The starting design is an 83-residue minibinder that lays its third helix across a mostly helical patch of its target, a HAD domain-containing protein from Burkholderiaceae. None of these binders has been made or assayed; every structure and binding effect is a prediction.

Target sequence: MNMRNSRPLDPKAPTLYVGYTSVLHVGEGIVDEDGRVKLDSGREPFEMARLLVDTLRPYRRVQLVLTTAWIQTLGEAKTASMLPEELRDRVVGSIAKFPGRFNERRNGVARTGSIIRHASAHGIRDFLALGDDLYGVPIDMFPHFLHTPSETGLATPEVLESLERWLLLNASD

Starting binder: MSEEEFRRRKRRPPLDPEELKKLKELKEKAKKAKDLEEARNVKIKLMYLFLRTKNKEELKLAIEIAKIVIEKVKKFKEEEEKQ

Along that helix, the binder's Ile44, Leu46, Met47, Tyr48, Phe50 and Leu51 cover a largely nonpolar surface that includes the target's Phe142, Pro143, Trp166, Leu168 and Leu169. At one end, binder Lys43 forms a salt bridge with target Asp126 and a hydrogen bond with Asn170. At the other, the binder's backbone hydrogen-bonds to target Ser162 and Arg165. Each candidate is built on the working design, the best one so far, and compared with it.

The first candidate, E5F, ranks about level with the starting design. Position 5 is in the binder's first helix, and neither glutamate nor phenylalanine makes lasting contact with the target from there. The pose shifts, but the new ring finds no partner, and the edit is dropped.

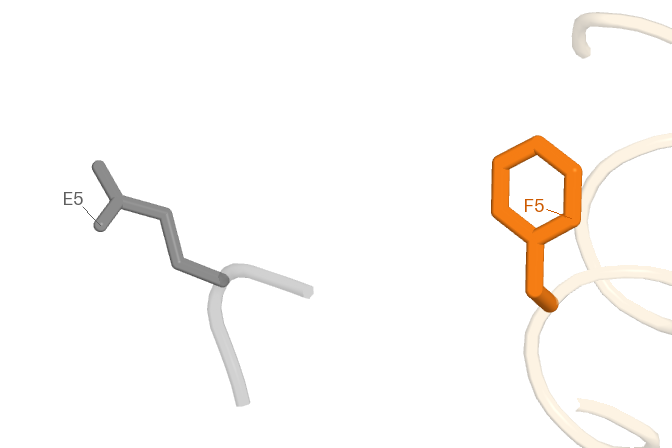
E5F, with the old binder laid onto the new pose and no target residue near enough to draw; close-ups show old side chains in gray, new ones in orange and target residues in blue. Throughout, dashed lines are the polar contacts of just the one model drawn; the description keeps to bonds found in a majority of the models.

I44N + F50E + K77L is expected to hurt badly, and the binder can no longer be placed reliably. Ile44 rested on target Pro143, Phe50 lay against Arg165 and Leu168, and Lys77, in the fourth helix, paired with Asp173. Making two nonpolar interface residues polar while removing a salt bridge could be costly in several ways, so no single edit can be blamed.

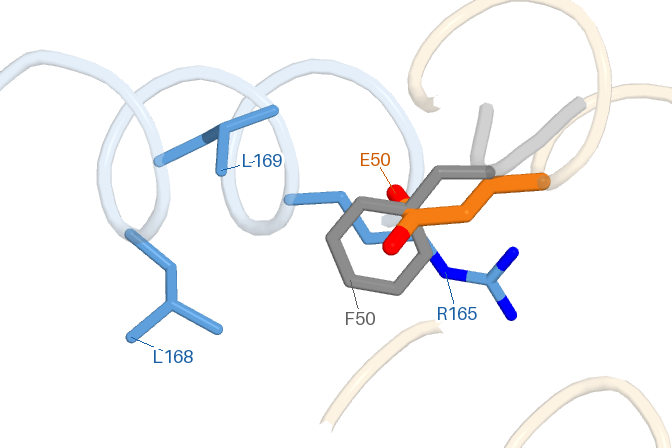
F50E laid onto the earlier pose, beside target Arg165, Leu168 and Leu169.

L46Y on its own underperforms by a wide margin in silico. Binder Leu46 sat against target Leu169, whereas the tyrosine version has no dependable binding position. One plausible reading is that tyrosine reaches too far, or brings a hydroxyl into a nonpolar spot with nothing to bond to.

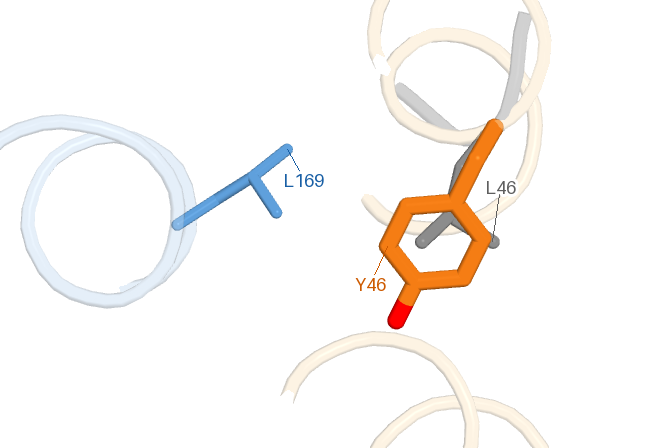
L46Y beside target Leu169.

With Y48F, the predicted effect is strongly positive. Binder Tyr48 hydrogen-bonded to the backbone of target Ile139 and leaned on Phe142 and Pro143. Phenylalanine gives up that bond and settles against Asp140 and Pro143. A hydrogen bond has to repay the cost of stripping water from its partners, and this one may not have done so, or may have held the ring awkwardly. This candidate becomes the working design.

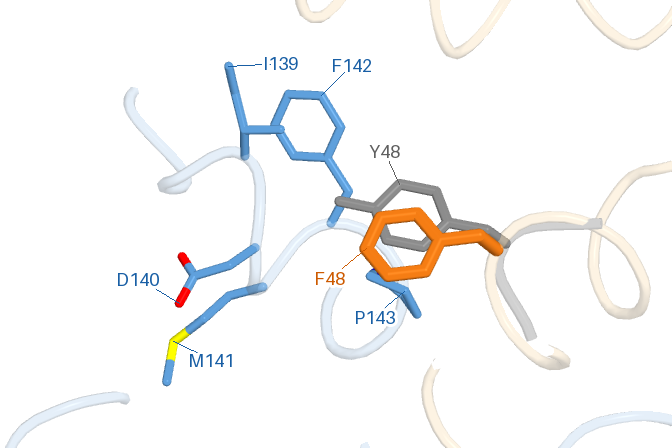
Y48F with target residues Ile139 through Pro143.

I44Q + L46F + I70V comes out ahead in the prediction. Binder Ile44 by now only grazed target Pro143, while glutamine reaches hydrogen-bonding partners in His144 and the backbone of Asp140. Phe46 keeps the contact with Leu169. In the fourth helix, Val70 also stays on Leu169 but lets go of Leu168 and Ser172, which isoleucine touched. Nearby, binder Val69 joins in on Leu169, and Phe48 trades Asp140 for Phe142. The new hydrogen bonds are an appealing explanation, though the credit belongs to the set, and all three edits are carried forward.

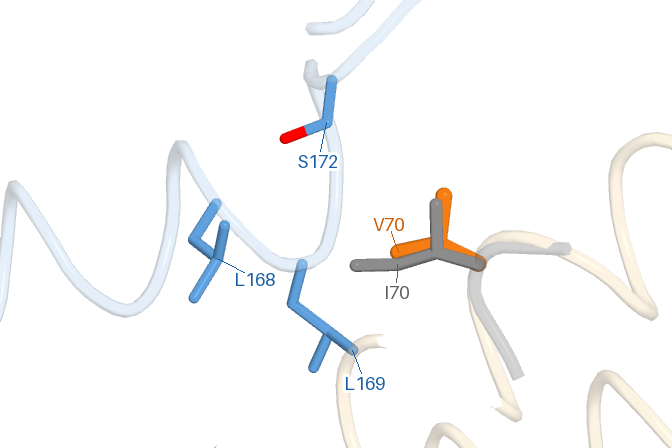
I70V beside target Leu168, Leu169 and Ser172.

K45Q + F48M + A66V makes no appreciable difference to the ranking. Binder position 45 stays clear of the target either way. Met48 keeps the contact with target Pro143 but loses Phe142, while Val66 meets Leu168 and Leu169 more fully than alanine did, and binder Phe50 slips off Leu168. Small gains and losses may be cancelling, and the working design stands.

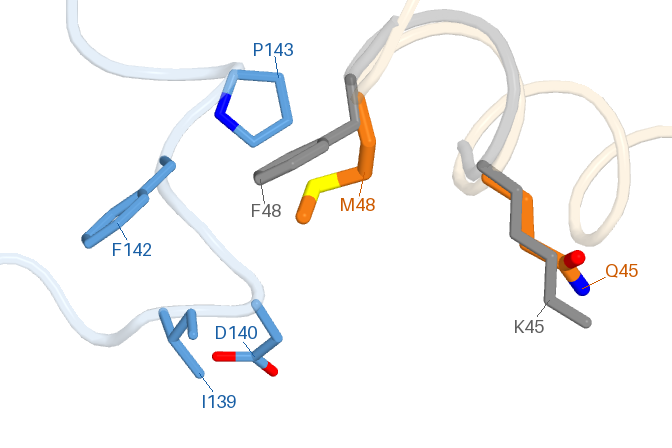
F48M and K45Q, with target Ile139, Asp140, Phe142 and Pro143.

Q44K + K54I + V70Y ranks worse, despite several new contacts. Lys44 exchanges glutamine's hydrogen bonds for a salt bridge with target Asp140, and loop residue 54 goes from brushing Glu158 to brushing Arg165. Tyr70 spreads over Leu169 through Ser172 and hydrogen-bonds to Arg61 and the Ser172 backbone. The pose shifts, bringing the binder's first helix onto the target, but binder Phe50 loses Leu168 and Leu51 loses Arg165 and Trp166. The added contacts at the edges may come at the expense of the central fit.

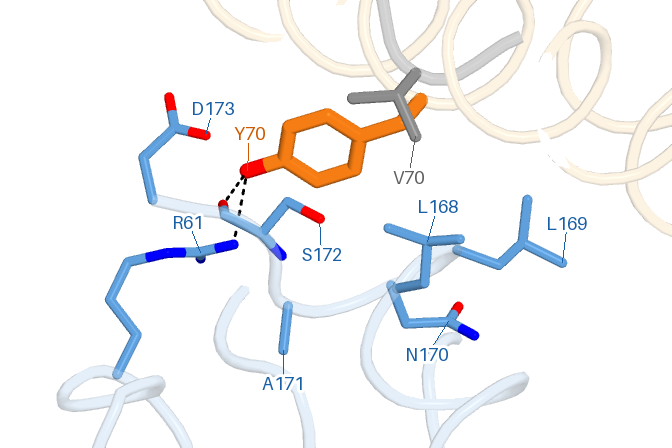
V70Y with target Arg61 and the stretch from Leu168 to Asp173.

For R12Y + F46Y + M47Y the predicted effect is sharply negative, with no trustworthy model of the complex. Binder Arg12 is a loop residue without a stable target contact, but Phe46 covered target Leu169, and Met47 fitted among Pro143, His144 and Leu169. A rigid ring may not fit where flexible methionine did, although tyrosine at 46 has already fared badly alone and could account for the result.

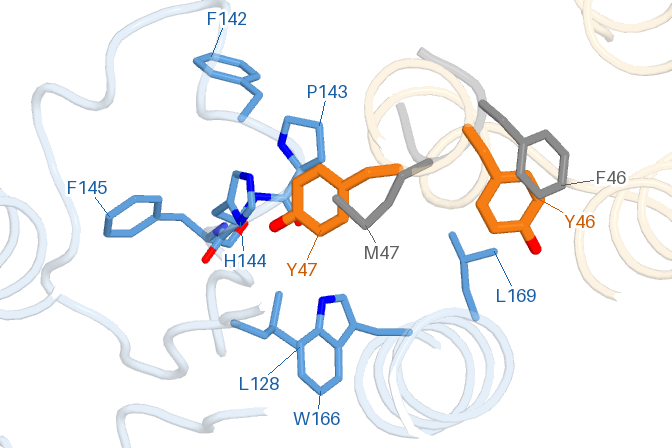
M47Y and F46Y laid onto the earlier pose, with target residues including Pro143, His144, Trp166 and Leu169.

K10E + R12Y + F46Y falls far behind in the prediction and likewise yields no convincing pose. Neither Lys10, in the binder's first helix, nor Arg12 had a lasting hold on the target. Met47 is intact this time, so suspicion falls on the hydroxyl added at 46, next to target Leu169.

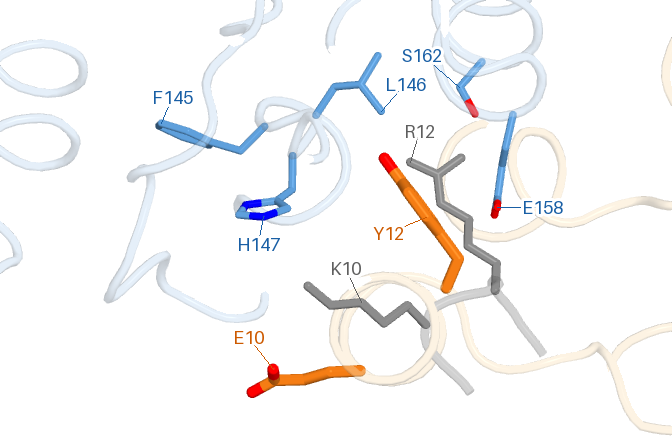
R12Y and K10E laid onto the earlier pose, with target Phe145, Leu146, His147, Glu158 and Ser162.

The single edit V70A is expected to hurt. Binder Val70 pressed against target Leu169, while alanine only skims Leu168 and Leu169, and binder Phe50 loses its contact with Leu168 as well. A lone methyl group seems too small to fill this part of the interface, so valine stays.

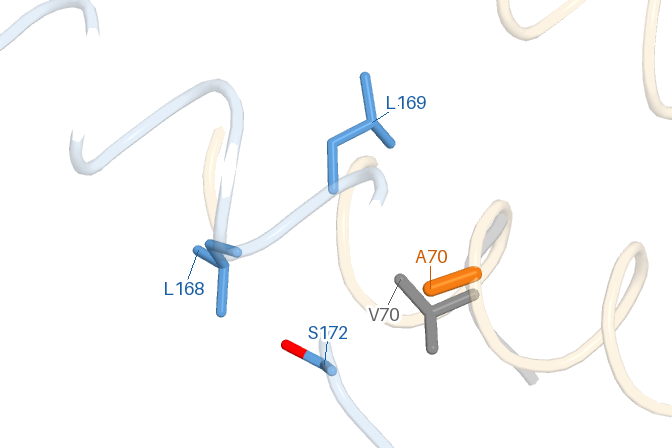
V70A beside target Leu168, Leu169 and Ser172.

R11K + P13N + R40M performs about the same in silico. Binder positions 11 and 13 lie in a loop and engage the target neither before nor after. Arg40, on the third helix, sat against target Arg125, putting like charges close together. Methionine keeps the contact without the charge, which sounds attractive, yet the set brings no gain and is not kept.

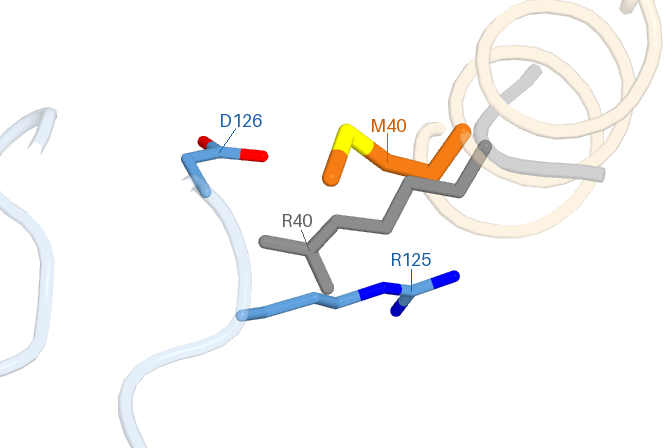
R40M beside target Arg125 and Asp126.

F46W ranks far worse. Binder Phe46 lay against target Leu169, but with tryptophan the prediction cannot settle on a bound arrangement. Since leucine and phenylalanine are both accommodated, the likely trouble is the larger double ring, its polar NH, or both.

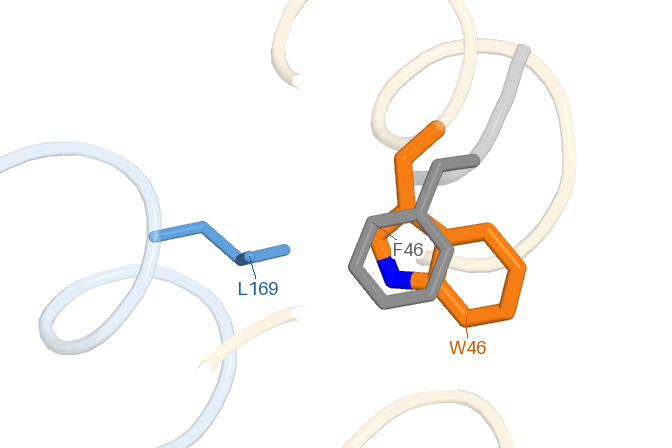
F46W beside target Leu169.

R12S + F46Y + F50L underperforms heavily, again without a credible pose. Binder Arg12 had no regular partner on the target, whereas Phe50 spanned target Arg165, Leu168 and Leu169. Leucine could cover less of that surface, but with Tyr46 present this candidate says little about position 50 itself.

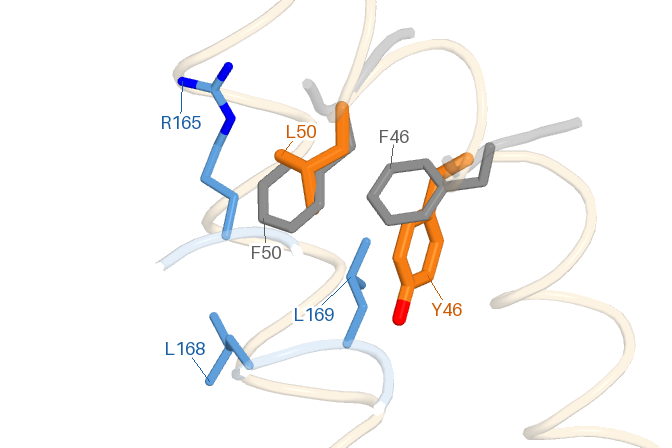
F50L and F46Y with target Arg165, Leu168 and Leu169.

The predicted effect of R12H is neutral. Neither side chain holds on to the target from this binder loop, although binder Leu51 moves its side-chain contact from target Arg165 and Trp166 to Ser162. Arginine appears dispensable here, but histidine offers no advantage and is not adopted.

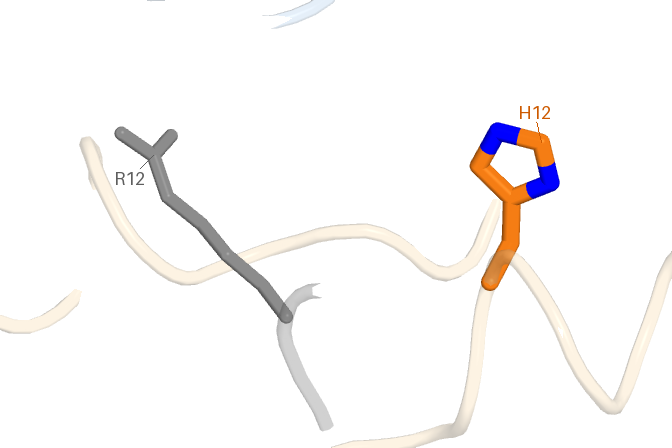
R12H, with the old binder laid onto the new pose and no target residue near enough to draw.

K10E + K43Y + L59V comes out far behind, and the binder adopts a different pose. Lys43 had tied together target Asp126, Leu169 and Asn170; Tyr43 instead lies on Pro138 and Ile139 and hydrogen-bonds to the Val137 backbone. In the binder's fourth helix, Leu59 had rested on target Arg165, while Val59 just grazes His147. Position 10 remains out of contact. Losing the lysine's salt bridge is a plausible cause, though the edits are not separated.

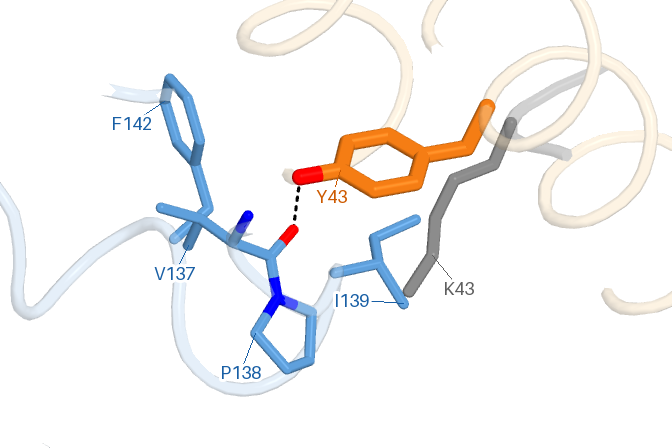
K43Y, with the old binder laid onto the new pose, near target Val137, Pro138, Ile139 and Phe142.

K43R ranks worse than the working design. Arginine preserves the salt bridge with target Asp126 and the contact with Leu169, but its hydrogen bond goes to the Leu169 backbone instead of Asn170. Binder Phe48 also loses touch with target Phe142. Positive charge alone is apparently not enough: lysine's length and compact tip may suit the space between Asp126 and Asn170 better.

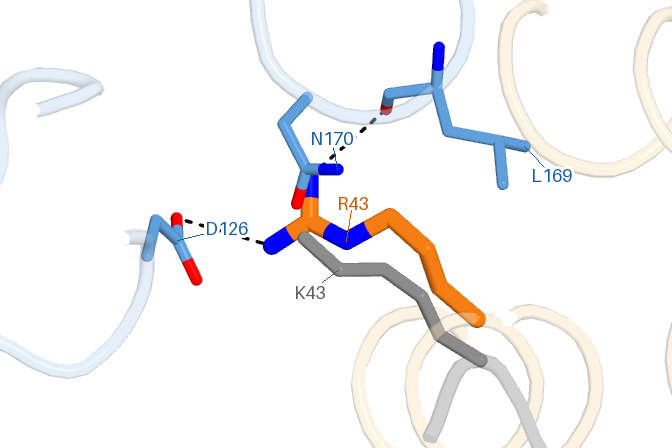
K43R with target Asp126, Leu169 and Asn170.

Taken alone, F46Y is expected to hurt severely. The binder ring that sat on target Leu169 gains only a hydroxyl, and a reliable pose disappears. This edit is therefore sufficient to explain the poor showing of the combinations that contained it. Whether the cause is crowding or an unsatisfied polar group remains open.

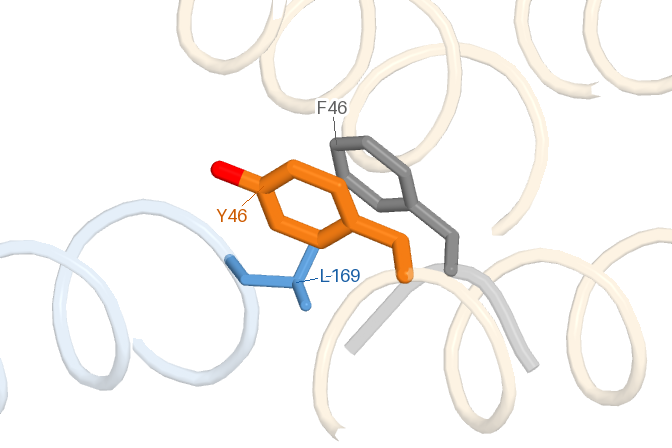
F46Y beside target Leu169.

R8F + D16S + T53I outperforms the working design in silico. Binder positions 8, in the first helix, and 16, in a loop, have no persistent target contact before or after. Residue 53, just past the third helix, hydrogen-bonds to target Arg165 through its backbone, so isoleucine keeps the bond that threonine made. Binder Phe48 shifts from target Phe142 back to Asp140. These contacts do not explain the gain, but all three edits are kept.

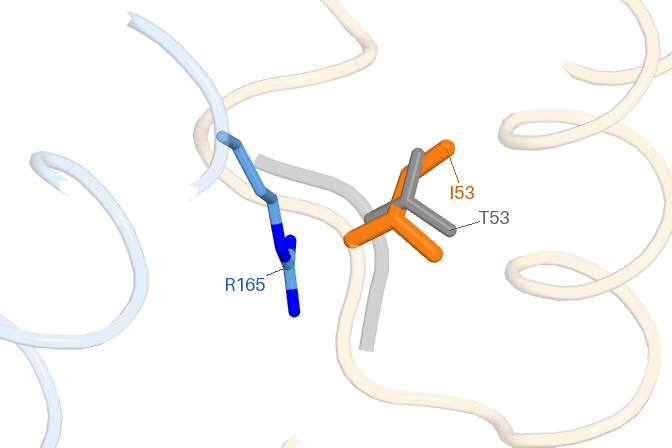
T53I beside target Arg165.

That candidate is the best overall. It carries R8F + D16S + I44Q + L46F + Y48F + T53I + I70V, has a confidently modelled interface, and ranks far better than the starting design in the prediction.

Final binder: MSEEEFRFRKRRPPLSPEELKKLKELKEKAKKAKDLEEARNVKQKFMFLFLRIKNKEELKLAIEIAKIVVEKVKKFKEEEEKQ

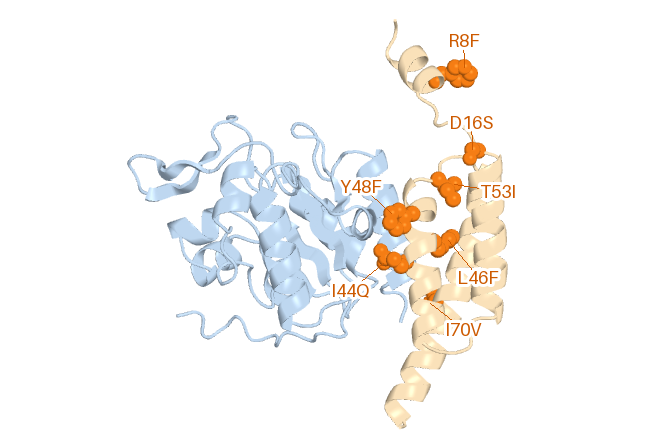
The final complex, with the target in pale blue, the binder in pale orange and side chains that differ from the start as orange spheres.

For this target, the predictions favor a helix that covers Pro143, Trp166, Leu168 and Leu169 with well-sized nonpolar side chains. Target Leu169 is the hub, touched by binder residues 43, 46, 47, 50, 69 and 70. Position 46 accepts leucine or phenylalanine, while tyrosine and tryptophan should be avoided. Position 48 does much better with phenylalanine than tyrosine, and position 70 suits valine or isoleucine, with alanine apparently too small. Met47, Phe50 and Leu51 complete the nonpolar face and are sensible to keep, though the first two were changed only in combinations and the third not at all.

Around that face, the predictions favor lysine at binder position 43, linking target Asp126 and Asn170, which even arginine does not match. Glutamine at 44, bonding to His144 and the Asp140 backbone, belongs to a favorable set of edits, and the binder's backbone bonds to Ser162 and Arg165 persist from the starting design to the final one. Edits away from the interface have no consistent predicted benefit, and extra contacts are a poor bargain when they come with a disturbed fit at the center.